# Mutating a minibinder against pathogenesis-related leaf protein 4-like

The target is pathogenesis-related leaf protein 4-like, from Pentapetalae: MDILKTTFIVFVVLAMAHSSLAQNTPKDIVIVHNKARAEVGVPLPPLKWNDTLASYAHDYATTKLAECKLVHSDGPYGENLAMGYGEFSAVDAVNLWVGEKPNYEYATNSCKSGMCGHYTQVVWRNTLQVGCARLKCQNGEAWFVSCNYYPPGNYIGERPY

The starting binder has 84 residues: MEELKLDKNEKGEQILEFEGKTYVLIMISSAKNVAENKTESVYYAKDSKGNVALEVFIETFKNGEIKVRAKEADELFEELFKKQ

Predicted complex (target, then binder):
């Protein structure tokens, strides 16, 4: 095996490892939010990361790790919560939320199956900022993911866009 | 979606009674509606053998009203939450 083939294999492995490790960064989280926002069929402002929202999410999630139960905070922000096992990433949480898209019926502004409220917050037009935290629960098997949004979305009766 | 009943077991775990079967519910996601203080929560439901059998949707309203819906877990959902 010549040095050129070895360099290629290492580059592919590093690229894959980087992609796997990069599923939890602010950049990764913003990218997957903005992909969903770009796909609604009308222009939406892209979300920007906000460190104050991320710190809020972190501090709140830290108080929940003993029980590892998804209880909403009592703050002024929009909030999506998720829990998962194994290598449950922040991007996995966002994909779980965006996975509600097929349930949402825009023409009637209704949820035709399952739930839609995680998706509608992700694509909420007037929401401009997001901040998230991903922390391991004390049981060691689950990850607690919290994202907070400002301005909040999901006003009952309003279309997300 | 008929005769869905929420309760708690002796361990304090949330359970769902449906068609003579008991399921333990584990919340996996929740979304907040700020203006109405409504939450929309998604759970997986384990049957008595520990298998992930249902996806359960609960809306909790500020006035104390609760709406519960369920569907059979599909293969992708089962894989995400099965005990390894």
């Amino acid at each position: 095996m010549d040095i050129l083939k070895t360099t290629f294999i290492v580059f592919v492995v590093l690229a894959m490892a980087h992609s796997s490790l990069a599923q939890n960064t602010p950049k990764d989280i913003v990218i997957v939010h903005n992909k969903a926002r770009a796909e609604v069929g009308v222009p939406l402002p892209p979300l920007k990361w906000n460190d104050t929202l991320a710190s809020y999410a972190h501090d709140y999630a830290t108080t929940k790790l003993a029980e590892c139960k998804l209880v909403h905070s009592d703050g002024p922000y929009g909030e999506n919560l998720a829990m998962g096992y194994g290598e449950f990433s922040a991007v996995d949480a966002v994909n779980l939320w965006v996975g509600e898209k097929p349930n949402y019926e825009y023409a009637t502004n209704s949820c035709k199956s399952g739930m839609c409220g995680h998706y509608t917050q992700v694509v909420w037009r007037n929401t401009l900022q997001v901040g998230c935290a991903r922390l391991k629960c004390q049981n060691g098997e689950a990850w607690f993911v919290s994202c907070n949004y400002y301005p909040p979305g999901n006003y009952i009766g309003e279309r997300p866009y | 979606m008929e005769e869905l009943k929420l309760d708690k077991n002796e361990k304090g775990e949330q359970i769902l009674e449906f068609e003579g079967k008991t399921y333990v519910l584990i919340m996996i996601s929740s979304a907040k509606n700020v203006a109405e203080n409504k939450t929309e929560s998604v759970y997986y439901a384990k049957d008595s053998k520990g298998n992930v059998a249902l996806e359960v949707f609960i809306e909790t309203f500020k006035n104390g009203e609760i709406k519960v819906r369920a569907k059979e877990a599909d293969e992708l959902f089962e894989e995400l939450f099965k005990k390894q």

The binder's third strand pairs with the target strand carrying E79, L81 and M83, and passes target H72 and H118. The following binder loop reaches target P152 through I156, while neighbouring binder strands cover target G114, M115 and Y85.

All structures and effects here are model predictions, untested by experiment. Each candidate is built from and compared with the reference, the best design so far.

## 1. K32Q+R69Q

The K32Q+R69Q variant is predicted to bind less well. Binder K32 lies against target H72 and E79 and hydrogen-bonds to the backbone of target S73, G75 and Y77, while binder R69 bonds to the backbone of target G114. With both positive charges removed, no reliable binding mode emerges, and neither mutation can be blamed individually. The starting design remains the reference.

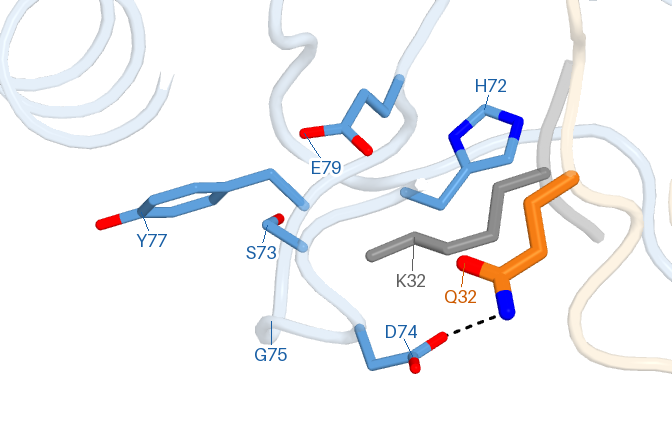
K32Q near target H72, S73, G75, Y77 and E79, with the old side chain gray, the new one orange and target residues blue. Dashes in these pictures mark polar contacts in a single prediction; the discussion ignores those that don't recur across predictions.

## 2. A31T

The predicted outcome of A31T is a large improvement. Binder A31 sits against target G117 and H118, its backbone bonding to target H72 and H118. Threonine keeps all this and adds hydrogen bonds to target N80 and the backbone of target E79. Its hydroxyl probably satisfies polar groups that alanine cannot. Nearby, binder V34 gains contact with target P76, and binder K32 loses its bond to target Y77. A31T is carried forward.

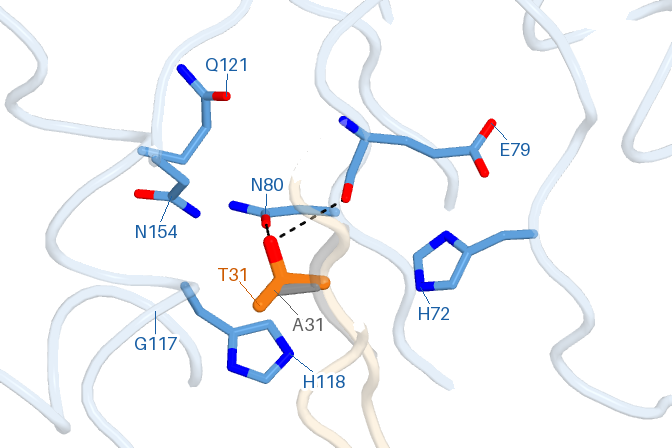
A31T among target H72, E79, N80, G117 and H118.

## 3. R69M

R69M is expected to make the binder hold much less tightly. Arginine, on the binder's sixth strand, hydrogen-bonds to the backbone of target G114; methionine only grazes that residue. It is long and flexible but has no side-chain donor, which probably explains the loss. R69 stays.

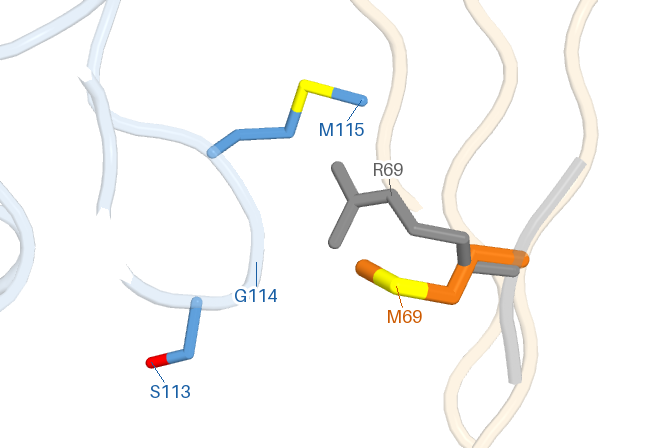
R69M beside target S113, G114 and M115.

## 4. V34F

The V34F variant binds worse in the model. In the binder loop, V34 rests against target P76, Y77 and P152. Phenylalanine keeps those neighbours, reaches target Y155 and gains a backbone bond with target N154. Binder K32 regains its bond to target Y77, while binder N33 trades its bond to target N154 for contact with I156. The contacts do not readily explain the loss, though the ring may strain the loop. V34F is dropped.

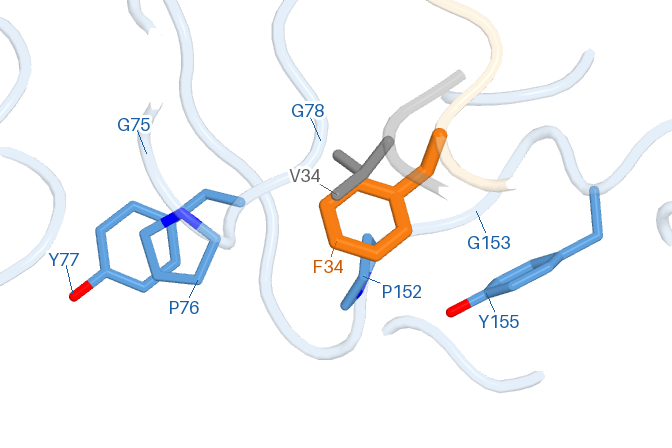
V34F near target P76, Y77, P152 and Y155.

## 5. S29A+N33T

For S29A+N33T, the computed result is a loss. Alanine at binder position 29 touches target H118 as serine does. In the loop, threonine gives up asparagine's bond to the target N154 backbone and meets target I156 instead. Binder V34 shifts from target P76 toward N154 and Y155, and binder K32 loses its backbone pairing with target E79. The disturbance centres on position 33, though this pair alone cannot establish the cause. Neither mutation is kept.

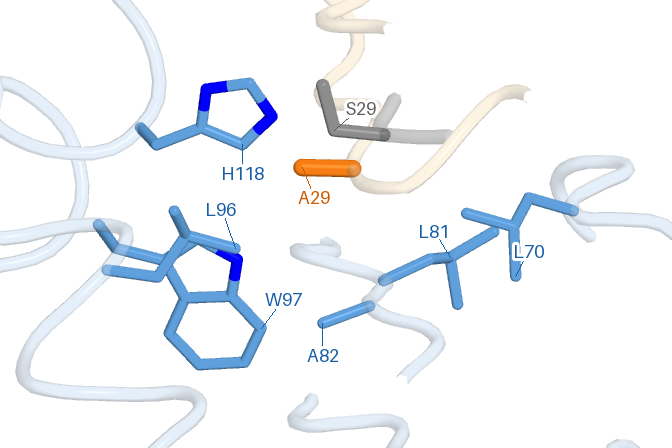
S29A near target L81, A82 and H118.

## 6. Y44W+Q84D

Y44W+Q84D is predicted to loosen the binder's grip. Binder Y44, on the fourth strand, hydrogen-bonds to target Y85, which the binder's terminal Q84 just brushes. Neither replacement holds a steady target contact. Losing the tyrosine hydroxyl may matter, but so may the added bulk or negative charge. The reference stands.

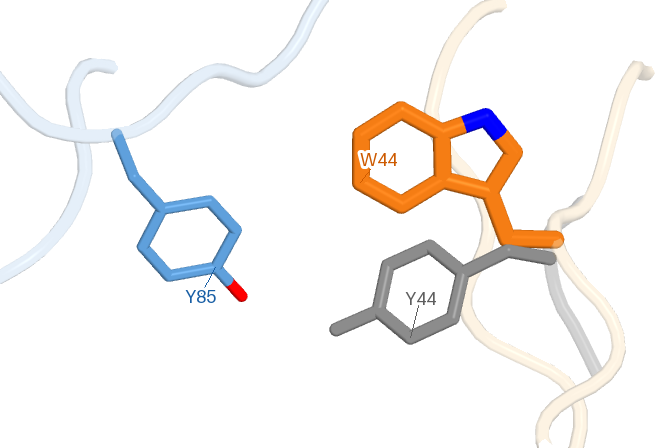
Y44W beside target Y85.

## 7. S29A

The S29A variant is predicted to bind about equally well. Both side chains lie against target H118, so the serine hydroxyl seems dispensable. This points to N33T as the likely cause of the loss in candidate 5. The reference keeps S29.

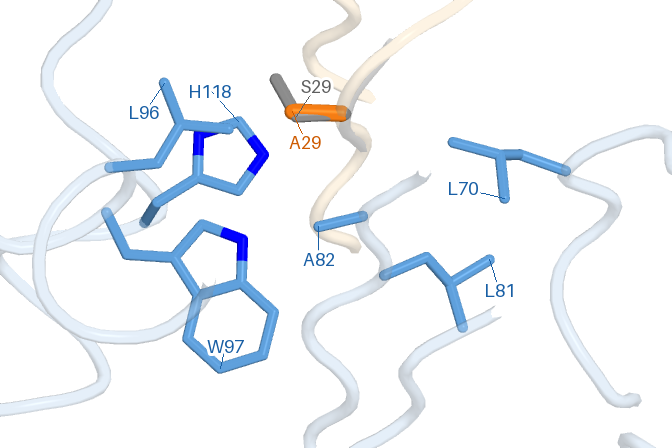
S29A with target L70, L81, A82 and H118.

## 8. M27I

The modelled effect of M27I on binding is essentially nil. Either hydrophobic side chain on the binder's third strand covers target L70. Binder S29 gains a hydrogen bond to target H118, but binder Y44 loses its bond to target Y85, binder V34 leaves target P76, and binder K8 approaches the like-charged target K69. These shifts may cancel or simply matter little. M27 stays.

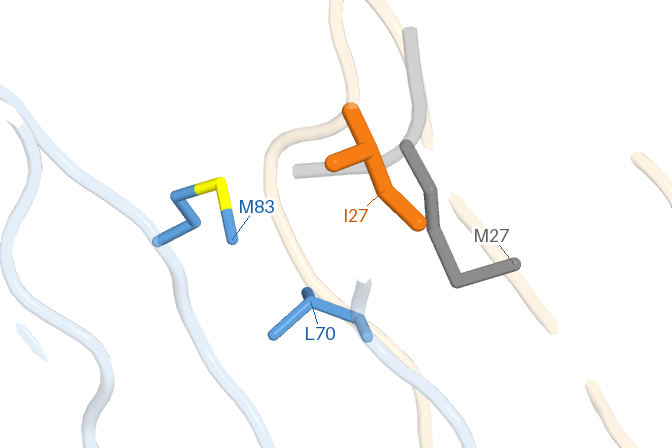
M27I near target L70 and M83.

## 9. E59Q

Put simply, E59Q weakens predicted binding. Glutamate on the binder's fifth strand lies against target M115, and so does glutamine. The contacts offer no explanation; since the shapes are so similar, the negative charge may be what counts. E59 is retained.

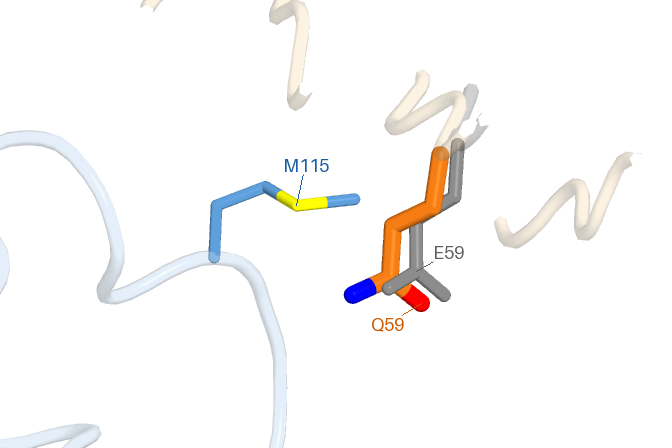
E59Q beside target M115.

## 10. I26L

The I26L variant is expected to bind worse. Binder I26 only skims target M83 and Y85, whereas leucine settles against both, and binder Y44 loses its bond to target Y85. That bond also disappears without penalty in candidate 8, so it is an incomplete explanation. Isoleucine, branched near the backbone, may suit the strand better. I26L is set aside.

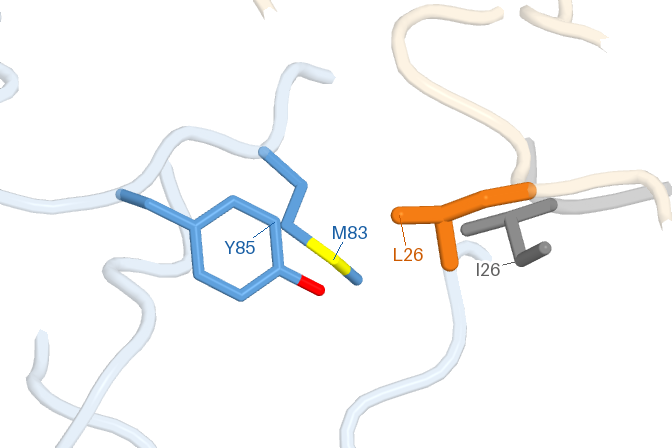
I26L near target M83 and Y85.

## 11. E59T

The predicted outcome of E59T is a large loss. The short threonine scarcely reaches target M115, which glutamate lies against. Glutamine lacks the charge and loses some ground; threonine lacks both charge and length and loses more. Both properties probably contribute, and E59 stays.

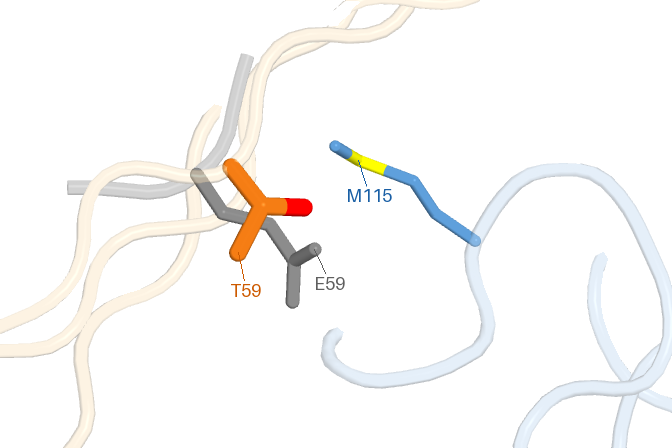
E59T beside target M115.

## 12. T31K

T31K makes the binder hold far less tightly in the model. Binder T31 fits against target G117 and H118 while bonding to target N80 and the E79 backbone. With lysine, no dependable complex is predicted. A site that accepts alanine and favors threonine probably has no room for a long, charged side chain. T31 remains.

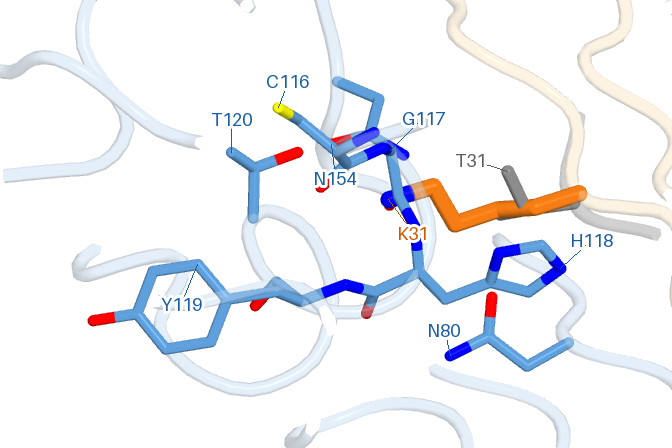
T31K, laid onto the reference pose, among target N80, G117, H118 and N154.

## 13. V34A+L80M

The V34A+L80M variant is predicted to bind better. Alanine in the binder loop keeps contact with target P152 but releases P76 and Y77. On the binder's helix, L80 has no steady target contact, while methionine lightly touches target L96. A small residue may let the loop settle, consistent with the V34F result, but the credit cannot be divided between the mutations. Both enter the reference.

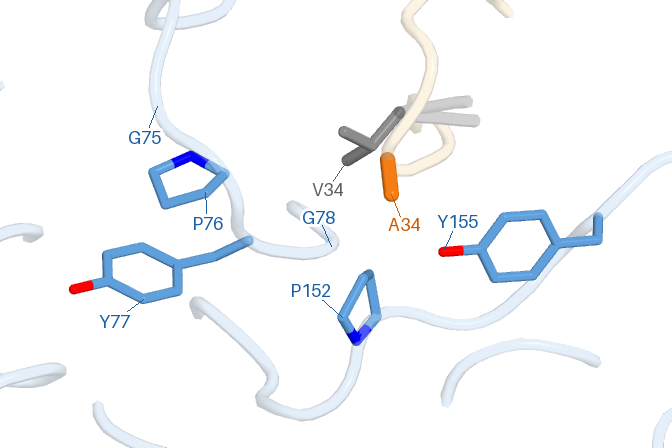
V34A near target P76, Y77, P152 and Y155.

## 14. K71R

K71R leaves computed binding about where it was. Binder K71, on the sixth strand, has no lasting contact with the target, and arginine merely brushes target S113 and G114. The swap preserves the charge at what appears to be a peripheral position. It is not adopted.

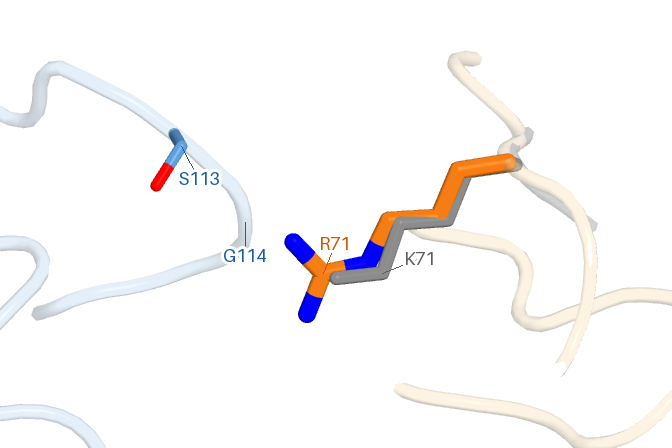
K71R near target S113 and G114.

## 15. R69Y

R69Y is expected to weaken the binder's hold greatly. Tyrosine loses arginine's bond to the target G114 backbone and only grazes target S113, while binder Y44 loses its grip on target Y85. As with methionine, the likely problem is the missing positively charged donor at the end of a flexible chain. R69 stays.

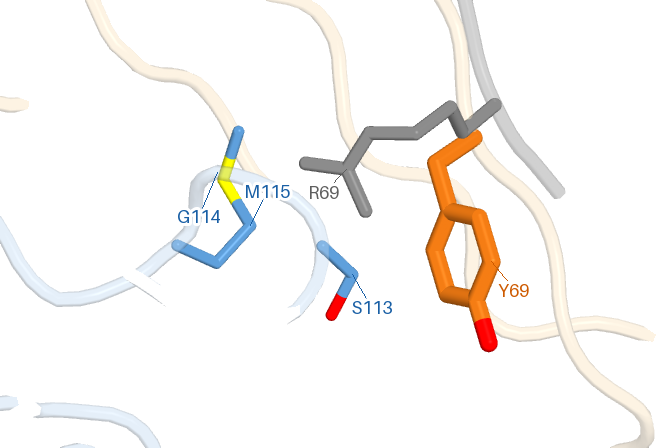
R69Y beside target S113, G114 and M115.

## 16. A35E

The A35E variant binds better in the prediction. In the current reference, binder A35 has no steady target contact. Glutamate lies along target Y155 and hydrogen-bonds to the backbone of target I156, and binder A34 gains backbone bonds with target G153 and N154. Binder N33 trades its bond to target N154 for contact with I156, which binder K38 leaves. The longer polar side chain probably ties the two loops together. A35E is kept.

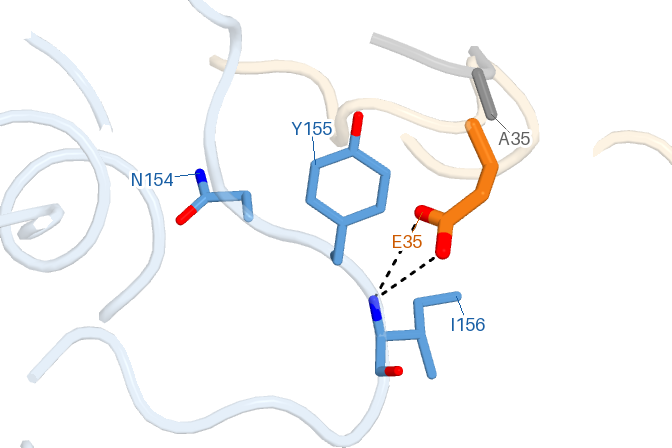
A35E beside target N154, Y155 and I156.

## The final design

The best design is A31T+V34A+A35E+L80M, with a confidently modelled interface and predicted binding far better than at the start: MEELKLDKNEKGEQILEFEGKTYVLIMISSTKNAEENKTESVYYAKDSKGNVALEVFIETFKNGEIKVRAKEADELFEEMFKKQ

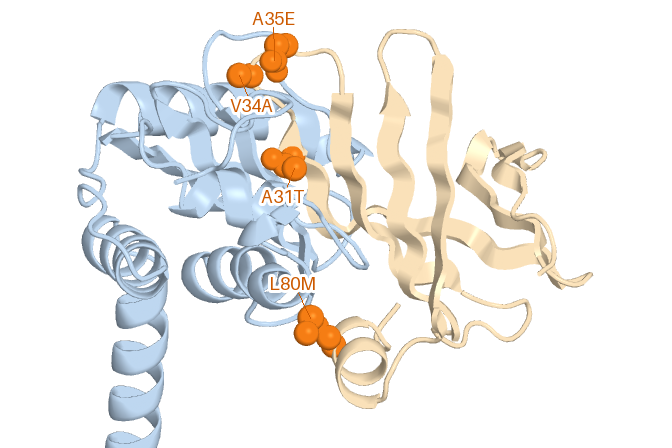
The final complex, with the target pale blue, the binder pale orange and the mutated side chains as orange spheres.

## What this target wants

The predictions favor a binder strand that pairs with target L81 and M83, with a compact polar residue, threonine, at position 31 to reach target E79 and N80. Binder S30 and K32 flank it and engage target H72, although neither is tested alone. In the following loop, they favor glutamate at 35 against target Y155 and I156, probably with asparagine at 33 and a small residue at 34.

At target G114 and M115, the model prefers binder R69 as a backbone hydrogen-bond donor and E59 as a long acidic side chain. Near target Y85, binder I26 and probably Y44 are best retained. Binder positions 27, 29 and 71 tolerate conservative swaps.

The predictions argue against lysine at 31, a large ring at 34, and uncharged replacements at 59 or 69. Extra contact alone, as V34F and I26L show, does not ensure better predicted binding.